# Designing a minibinder for a Telluria host attachment protein

How does a small helical protein grip a surface where oily and charged groups sit side by side? This site on a host attachment protein from the Telluria group offers a helical stretch of mixed chemistry, bordered by loops. A binder has to cover the nonpolar side chains while leaving the charged ones with either water or a suitable partner.

Target sequence: MDTVWIVSANAGRARFFSQARHAAPFEEINDMVNSAERLRPSETERDQIGQLAASKSGHNTGAPVQPSGYDPAKMPDQIAAELFAKDVAAFLLRAWQEGRFDQLRLTASPQFLGLLRKMLDPRVAALMREELSKDYTQLNAKQLREQLGDAPPLS

Starting binder, 74 residues: SDELDREIERVWRRGDRYLDRLERIGNPRYREEAEYLRRLWDYIREHSPEEQREFYEFIKEMARYVEELLRRAQ

Co-folded model of the target and the binder:
């Protein structure tokens, strides 16, 4: 029997569902939360952080930039998301090695999908039947099954 | 390797010093950022030694970011 796992994720949360056979219901089997994800500050505070990153990358801030070899392209939020993607990829690899799934369907927020794709072991990535750049982490198993329907054909 | 593990330990010690100082300064402009950085630092540190070796570049970048923020907060 080919067990299908469905991942629904973003940078703060990854939910995992199992489908025992084609057309079966989804059952939630695990839920990972990124404990390092920032509680969203006010819009002003987020803009200040974004302005800092943009200023270093494209505009003169008036402040001297020390020649230290430091690359200011990564924000702490990016580091947290990358580490979480590594954690999710590691969980999937372990589960695959234990024989827990044979096929993978992945839905994730666009930015997190890119991170996760980079972190997946090639053997796990080869089992991908579906990849959607949509954040469905608010949907429970029934809602997600209704949203995703049958897996699209491989082509 | 033993050398990579020693380097990771040095980076942990360096980042700890910077983060402790950032928190002690208590600059109101950076207060929420400092609290966030502490949570992220602790999250990275909770990973196994093997995972920390895999995350070495991220640990280094995090320590450098904390150092830069400390300079701005002083």
């Amino acid at each position: 029997m080919d067990t299908v796992w469905i991942v629904s994720a973003n940078a703060g949360r990854a939910r995992f569902f199992s489908q025992a056979r084609h057309a079966a219901p989804f059952e939630e089997i695990n839920d990972m939360v990124n404990s390092a994800e920032r509680l969203r500050p006010s819009e002003t505070e987020r803009d200040q952080i974004g302005q800092l990153a943009a200023s270093k990358s494209g505009h003169n801030t008036g402040a001297p930039v020390q020649p230290s070899g430091y690359d200011p392209a990564k924000m702490p939020d990016q580091i947290a998301a990358e580490l979480f993607a590594k954690d999710v990829a590691a969980f999937l690899l372990r589960a695959w090695q234990e024989g827990r799934f044979d096929q993978l369907r992945l839905t994730a927020s666009p930015q997190f999908l890119g991170l996760l794709r980079k972190m997946l072991d090639p053997r796990v990535a080869a089992l991908m039947r579906e990849e959607l750049s949509k954040d469905y982490t608010q949907l429970n198993a029934k809602q997600l099954r209704e949203q995703l329907g049958d897996a699209p054909p491989l082509s | 390797s033993d050398e990579l593990d020693r380097e990771i330990e040095r980076v942990w010690r360096r980042g700890d010093r910077y983060l402790d100082r950032l928190e002690r300064i208590g600059n109101p402009r950076y207060r929420e950022e400092a609290e966030y950085l502490r949570r992220l630092w602790d999250y990275i540190r909770e990973h196994s030694p093997e995972e920390q070796r895999e995350f070495y570049e991220f640990i280094k970048e995090m320590a450098r970011y904390v150092e830069e923020l400390l300079r701005r907060a002083q």

Every structure and every change in binding described here comes from computation, and none from measurement. The binder faces the target with its second and third helices and the loop between them. Each candidate is made from the best design so far and compared with it.

1. The first candidate combines Tyr36Leu in helix 2 with Arg72Trp in helix 3, and predicted binding is weaker. The binder's Tyr36 rests against the target's Arg38 and Pro76 and hydrogen-bonds to the Pro76 backbone, while its Arg72 only grazes the target's Leu52. The variant has no reliable placement. Leucine cannot make that side-chain hydrogen bond, but either edit could be responsible.

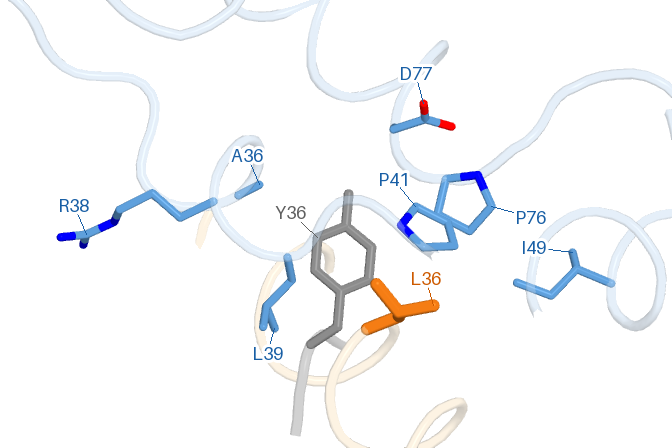
Tyr36Leu near the target's Arg38, Pro76 and Asp77, with the old side chain gray, the new one orange and target residues blue. Here and below, any dashes link polar atoms that lie close in one sampled model; the description keeps to bonds found in a majority of the models.

2. Glu33Asp, in helix 2, is expected to hurt. The glutamate forms a salt bridge with the target's Arg38, and with aspartate the complex cannot be modelled with confidence. The charge is the same, so shorter reach or aspartate's poorer fit in helices may be the cause.

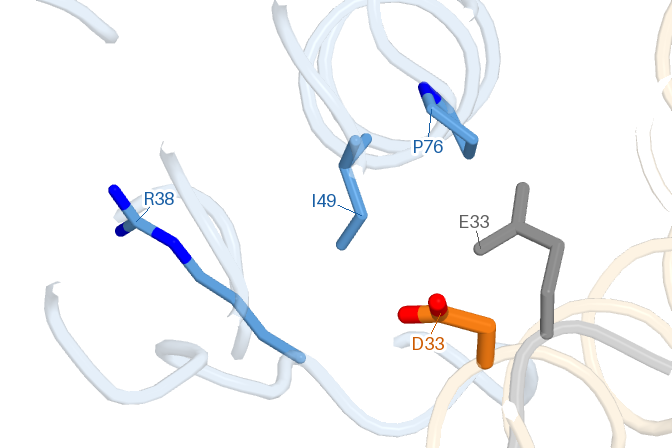
Glu33Asp with the target's Arg38, Ile49 and Pro76.

3. Arg39Pro in helix 2 and Phe55Ser in helix 3 are together predicted to be harmful. The binder's Arg39 hardly reaches the target's Leu39, but its Phe55 lies against the target's Leu83 and Lys86. No dependable arrangement emerges for the variant. Proline can disrupt a helix and serine gives up a broad nonpolar surface, so both are suspects.

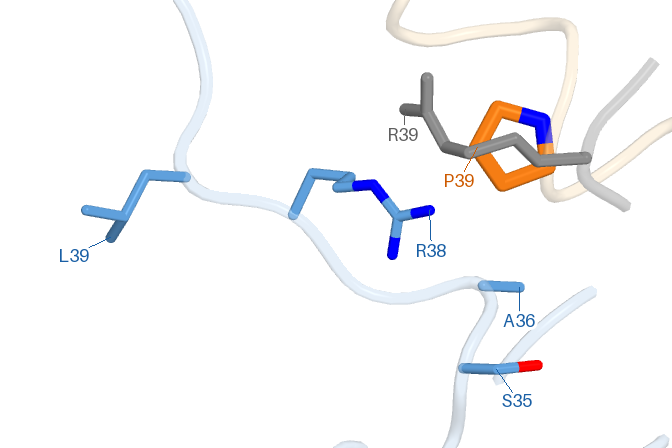
Arg39Pro beside the target's Ser35, Ala36, Arg38 and Leu39.

4. With Tyr36Thr alone, predicted binding is weaker, and the binder's placement is again uncertain. Threonine keeps a hydroxyl, but on a much shorter side chain. It probably cannot span the target's Arg38 and Pro76 or reach the backbone as the tyrosine does.

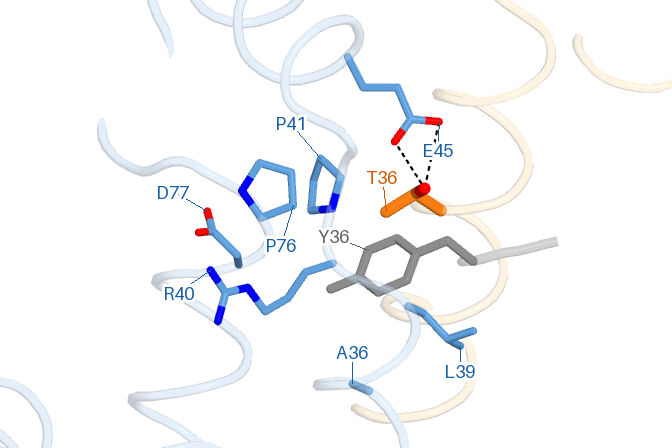
Tyr36Thr with the target's Ala36, Leu39, Pro76 and Asp77.

5. Phe58Ala, in helix 3, is expected to enhance affinity. The phenylalanine touches the target's Glu82, Leu83 and Lys86, whereas the alanine meets Ile79 as the binder shifts. A large ring can act as a spacer, and removing this one may let the helices settle together more comfortably. This becomes the best design so far.

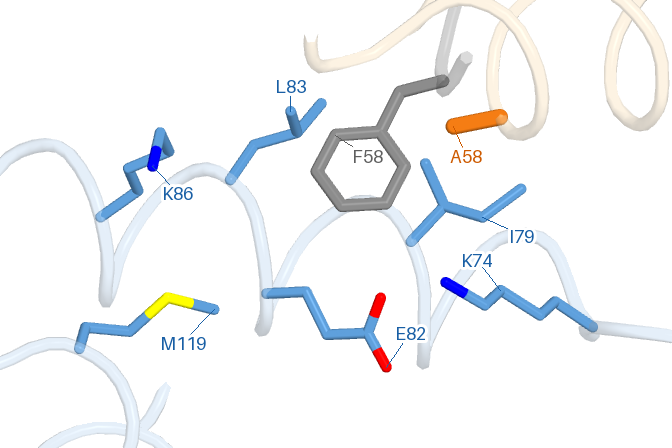
Phe58Ala among the target's Ile79, Glu82, Leu83 and Lys86.

6. Arg72Glu, near the end of helix 3, is predicted to be harmless but brings no clear gain. Both side chains lean on the target's Leu52, and the binder's Leu69 picks up the target's Ile49. Charge seems to matter little at this position, and the edit is not kept.

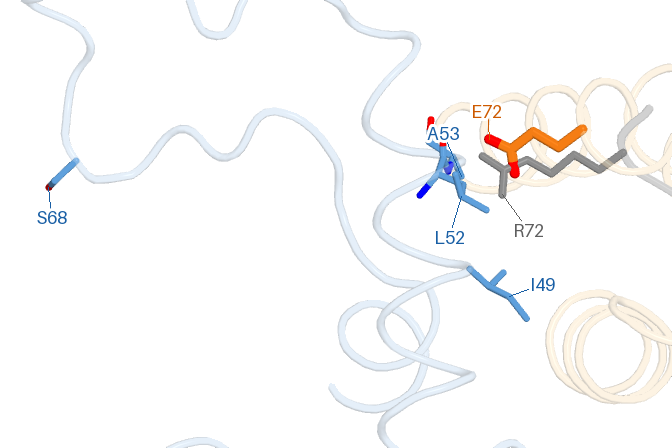
Arg72Glu near the target's Ile49, Leu52 and Ala53.

7. Pairing Glu33Pro with Ile44Arg, both in helix 2, is expected to reduce affinity. The binder's Glu33 contacts the target's Arg38 and Ile49, and its Ile44 touches the target's Leu83. The variant finds no convincing position. Proline may strain the helix, and arginine brings charge to a nonpolar contact, but their effects cannot be separated.

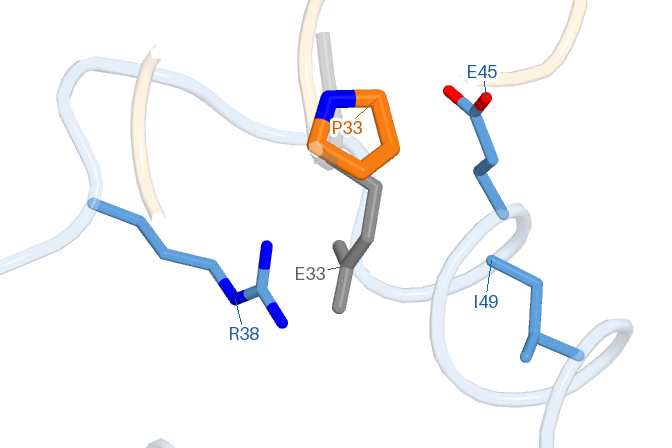
Glu33Pro, laid onto the earlier design's pose, with the target's Arg38, Glu45 and Ile49.

8. Predicted binding is weaker with Phe55Tyr. The new ring still meets the target's Leu83 but loses Lys86, and the binder moves. Its Tyr36 also loses a hydrogen bond to the target's Asp77, and its Met62 leaves the target's Ile79. The added hydroxyl seems hard to accommodate, with consequences across the interface.

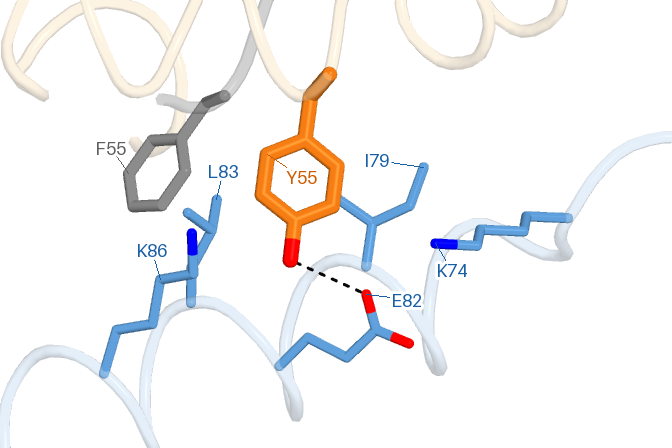
Phe55Tyr beside the target's Glu82, Leu83 and Lys86.

9. Glu33Phe together with Tyr36Gln is expected to hurt. Phenylalanine keeps neither of the glutamate's contacts with the target's Arg38 and Ile49. Glutamine only brushes Arg38, giving up the tyrosine's packing and its hydrogen bonds to Pro76 and Asp77. The binder shifts and its Glu51 reaches the target's Lys86, which apparently does not make up for the losses.

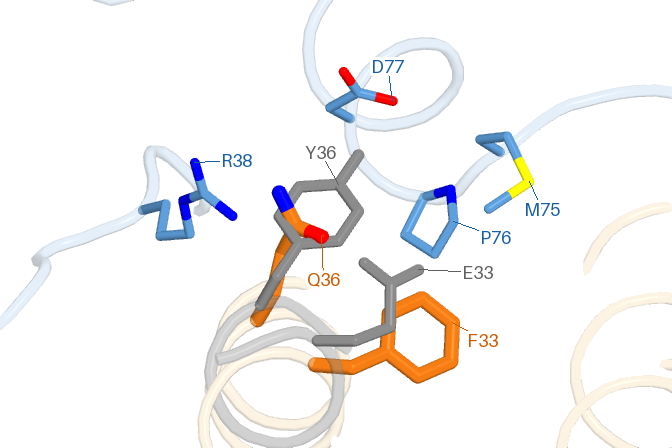
Tyr36Gln and Glu33Phe, with the old binder laid onto the new pose, near the target's Arg38, Pro76 and Asp77.

10. Leu40Ile in helix 2 plus Arg72Lys is expected to help. Isoleucine touches the same target residues as leucine, namely Ala36, Pro76 and Ala80, while lysine lets go of the target's Leu52. The binder's Tyr36 trades its hydrogen bond with the target's Asp77 for packing, and its Glu33 loses the salt bridge to Arg38. These contacts do not explain the gain, although isoleucine's shape may fit better. Both edits are carried forward.

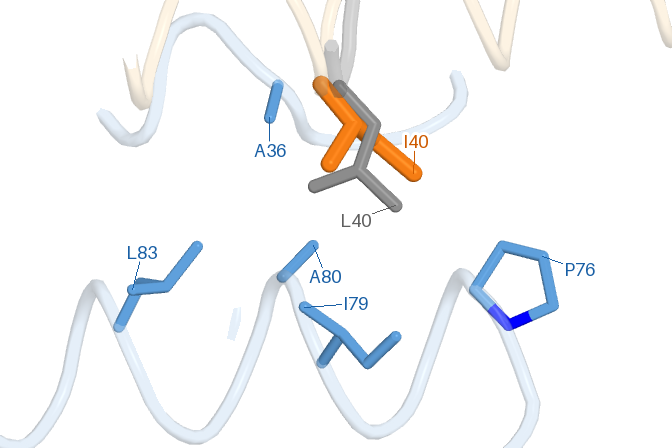
Leu40Ile facing the target's Ala36, Pro76 and Ala80.

11. With Glu33Ile, predicted binding is much weaker. The glutamate now barely reaches the target's Arg38, and isoleucine has no lasting partner. Even so, the binder's Tyr36 loses its packing on the target's Arg38 and Asp77, and its Met62 loses Ile79, while its Tyr43 gains the target's Asn34. Glu33 may support the binder's helix or its overall seating more than any single contact.

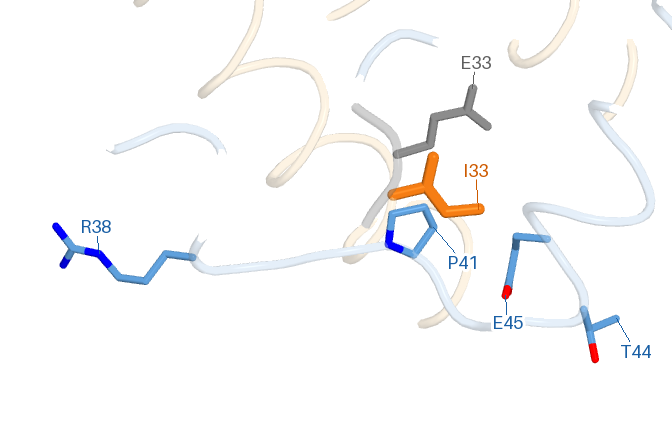
Glu33Ile near the target's Arg38, Pro41 and Glu45.

12. Ile40Leu, accompanied by Glu57Gln in helix 3, is predicted to be harmful. Leucine keeps the target's Ala36, Pro76 and Ala80 and adds Ile79, while neither residue at binder position 57 holds a contact. The binder's Tyr36 returns to hydrogen-bonding with the target's Asp77, but its Glu54 and Met62 lose packing on the target's Lys86 and Pro76, respectively. The result fits a preference for isoleucine, though the second edit leaves doubt.

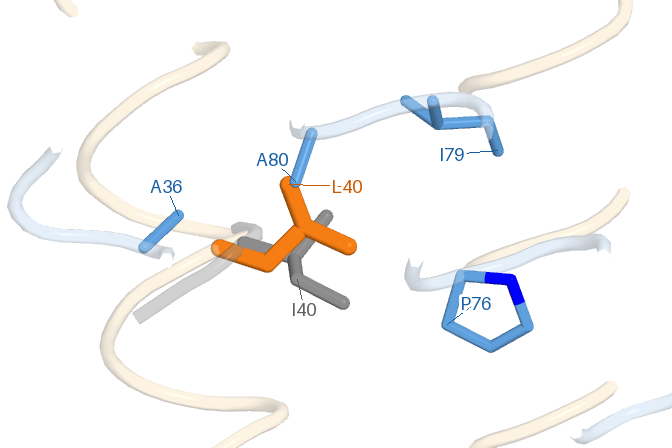
Ile40Leu, with the old binder laid onto the new pose, among the target's Ala36, Pro76, Ile79 and Ala80.

13. Ile40Val is expected to reduce affinity. Valine keeps the target's Ala80 but no longer reaches Ala36 or Pro76, although the binder's Tyr43 gains a contact with the target's Asn34. Valine branches as isoleucine does but is one carbon shorter, so filling this space probably takes length as well as shape.

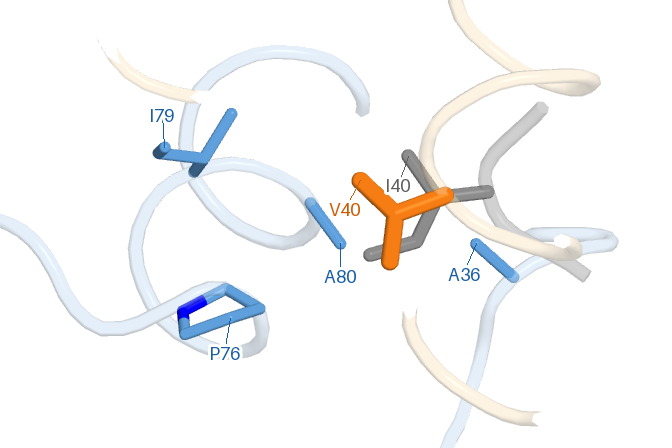
Ile40Val with the target's Ala36, Pro76 and Ala80.

14. His47Lys, in the loop between helices 2 and 3, makes predicted binding stronger. Histidine touches and hydrogen-bonds to the target's Asp87, and lysine forms a salt bridge with it. A flexible, reliably positive side chain plausibly suits this acid better. The binder's Tyr36 also hydrogen-bonds to the target's Asp77, and its Tyr43 and Phe55 gain packing on the target's Asp87 and Glu82, respectively, though its Glu54 leaves Lys86. The edit joins the best design so far.

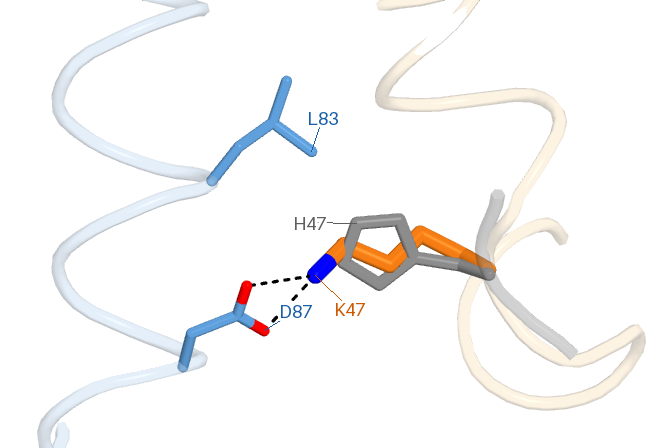
His47Lys, with the old binder laid onto the new pose, beside the target's Leu83 and Asp87.

15. Glu33Lys combined with Ile40Leu is expected to hurt badly. The glutamate has no stable contact at this stage, and lysine only skims the target's Glu45. Leucine keeps the target's Pro76 and Ala80 but loses Ala36. The binder's Tyr36 moves from the target's Arg38 to Leu39 and Pro41, and its Tyr43 stops packing against Asp87. Repulsion between the lysine and Arg38 is possible, but neither edit is isolated.

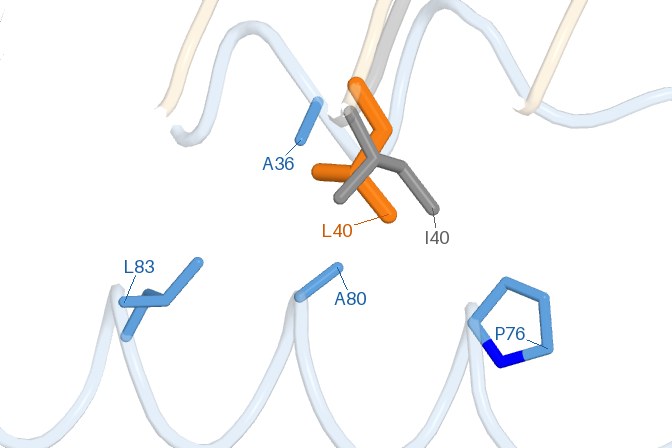
Ile40Leu, with the old binder laid onto the new pose, near the target's Ala36, Pro76 and Ala80.

16. Predicted binding is far weaker with Tyr65Glu in helix 3. The tyrosine lies against the target's Pro76, whereas glutamate finds no steady partner and the binder adopts a different orientation. Aromatic rings pack well against proline, so this pairing probably helps to fix the binder in place.

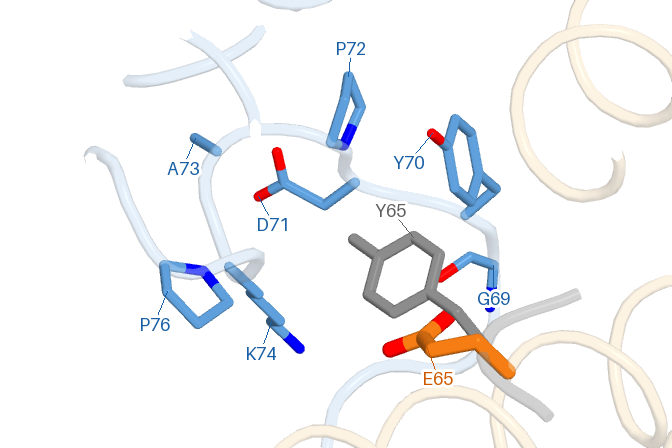
Tyr65Glu near the target's Tyr70, Lys74 and Pro76.

17. Tyr43Phe, in helix 2, is expected to reduce affinity sharply. Tyrosine touches the target's Ala36, Leu83 and Asp87 and hydrogen-bonds to Asp87. Phenylalanine instead meets Ile79, Glu82, Leu83 and Lys86, with the binder docked differently. Only a hydroxyl has been removed, which suggests that its hydrogen bond helps to set the alignment of the whole interface.

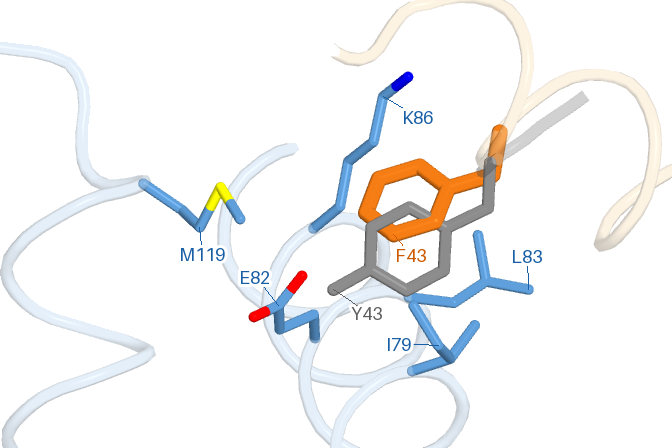
Tyr43Phe, with the old binder laid onto the new pose, among the target's Ile79, Glu82, Leu83 and Lys86.

18. Ile44Ala together with Glu57Tyr is predicted to be helpful. Alanine keeps the contact with the target's Leu83, and tyrosine reaches the target's Gln66, in a loop, where glutamate had no regular partner. The binder's Tyr43 gains the target's Phe84, its Lys47 hydrogen-bonds to the Leu83 backbone, and its Glu51 meets the target's Lys86. Less bulk may allow a closer approach, or the new ring may add useful surface. Both edits are kept, with the credit undivided.

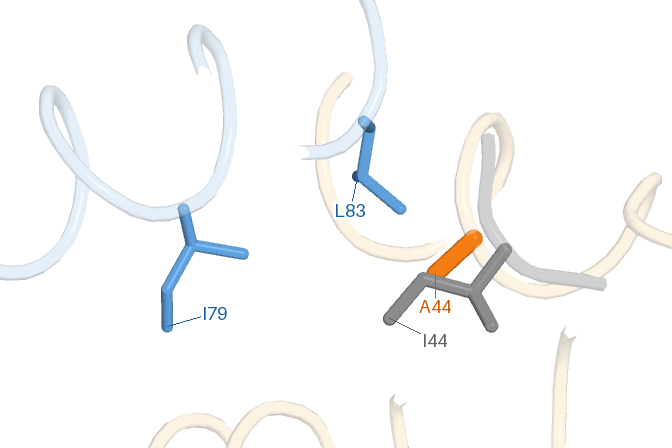
Ile44Ala beside the target's Ile79 and Leu83.

19. Lys47Phe is expected to hurt severely. The lysine packs against the target's Leu83, hydrogen-bonds to its backbone and pairs with Asp87. With phenylalanine, no trustworthy complex is obtained. The ring can supply neither polar interaction, which probably accounts for the loss.

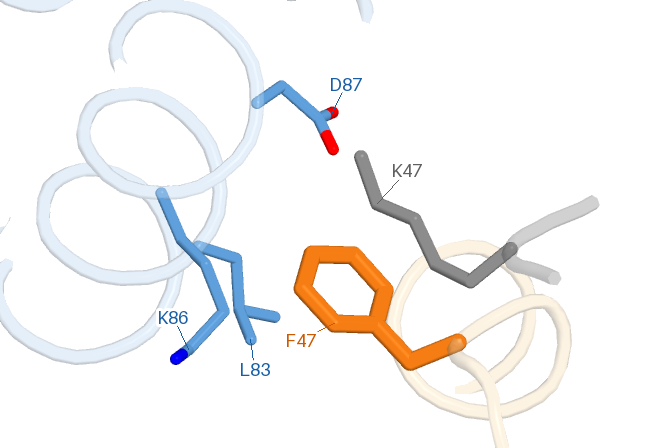
Lys47Phe with the target's Leu83, Lys86 and Asp87.

The best design overall is candidate 18, which carries Leu40Ile, Ile44Ala, His47Lys, Glu57Tyr, Phe58Ala and Arg72Lys. Its interface is modelled with confidence, and its predicted binding is far stronger than that of the starting design.

Final binder: SDELDREIERVWRRGDRYLDRLERIGNPRYREEAEYLRRIWDYAREKSPEEQREFYYAIKEMARYVEELLRKAQ

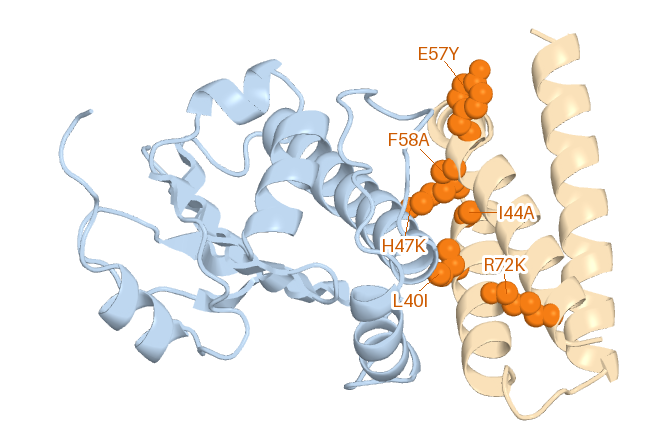
The final complex, with the target pale blue, the binder pale orange and side chains that differ from the start shown as orange spheres.

What does this target want from a binder? The predictions favor a fitted nonpolar layer over its Pro76, Ile79, Ala80 and Leu83, with polar partners at either end. On the binder, that means isoleucine at 40, phenylalanine at 55 and a small alanine at 58, supported by Leu37 and Met62. The binder's Tyr36 and Tyr65 both cover the target's Pro76, and Tyr36 also hydrogen-bonds to Asp77. At the other end, the target's Asp87 is best served by a tyrosine hydroxyl from binder position 43 and a lysine at 47. Alanine at 44 and tyrosine at 57 are favored as a pair, while position 72 appears tolerant of either charge.

The predictions argue against replacing the binder's tyrosines at 36, 43 and 65, shortening Ile40, adding a hydroxyl to Phe55, or exchanging Lys47 for a nonpolar ring. They also favor keeping the binder's Glu33, since every candidate that changes it fares worse, even though it has no steady target contact in the final model. Extra bulk should be added with care, because a smaller side chain can be the better fit on this surface.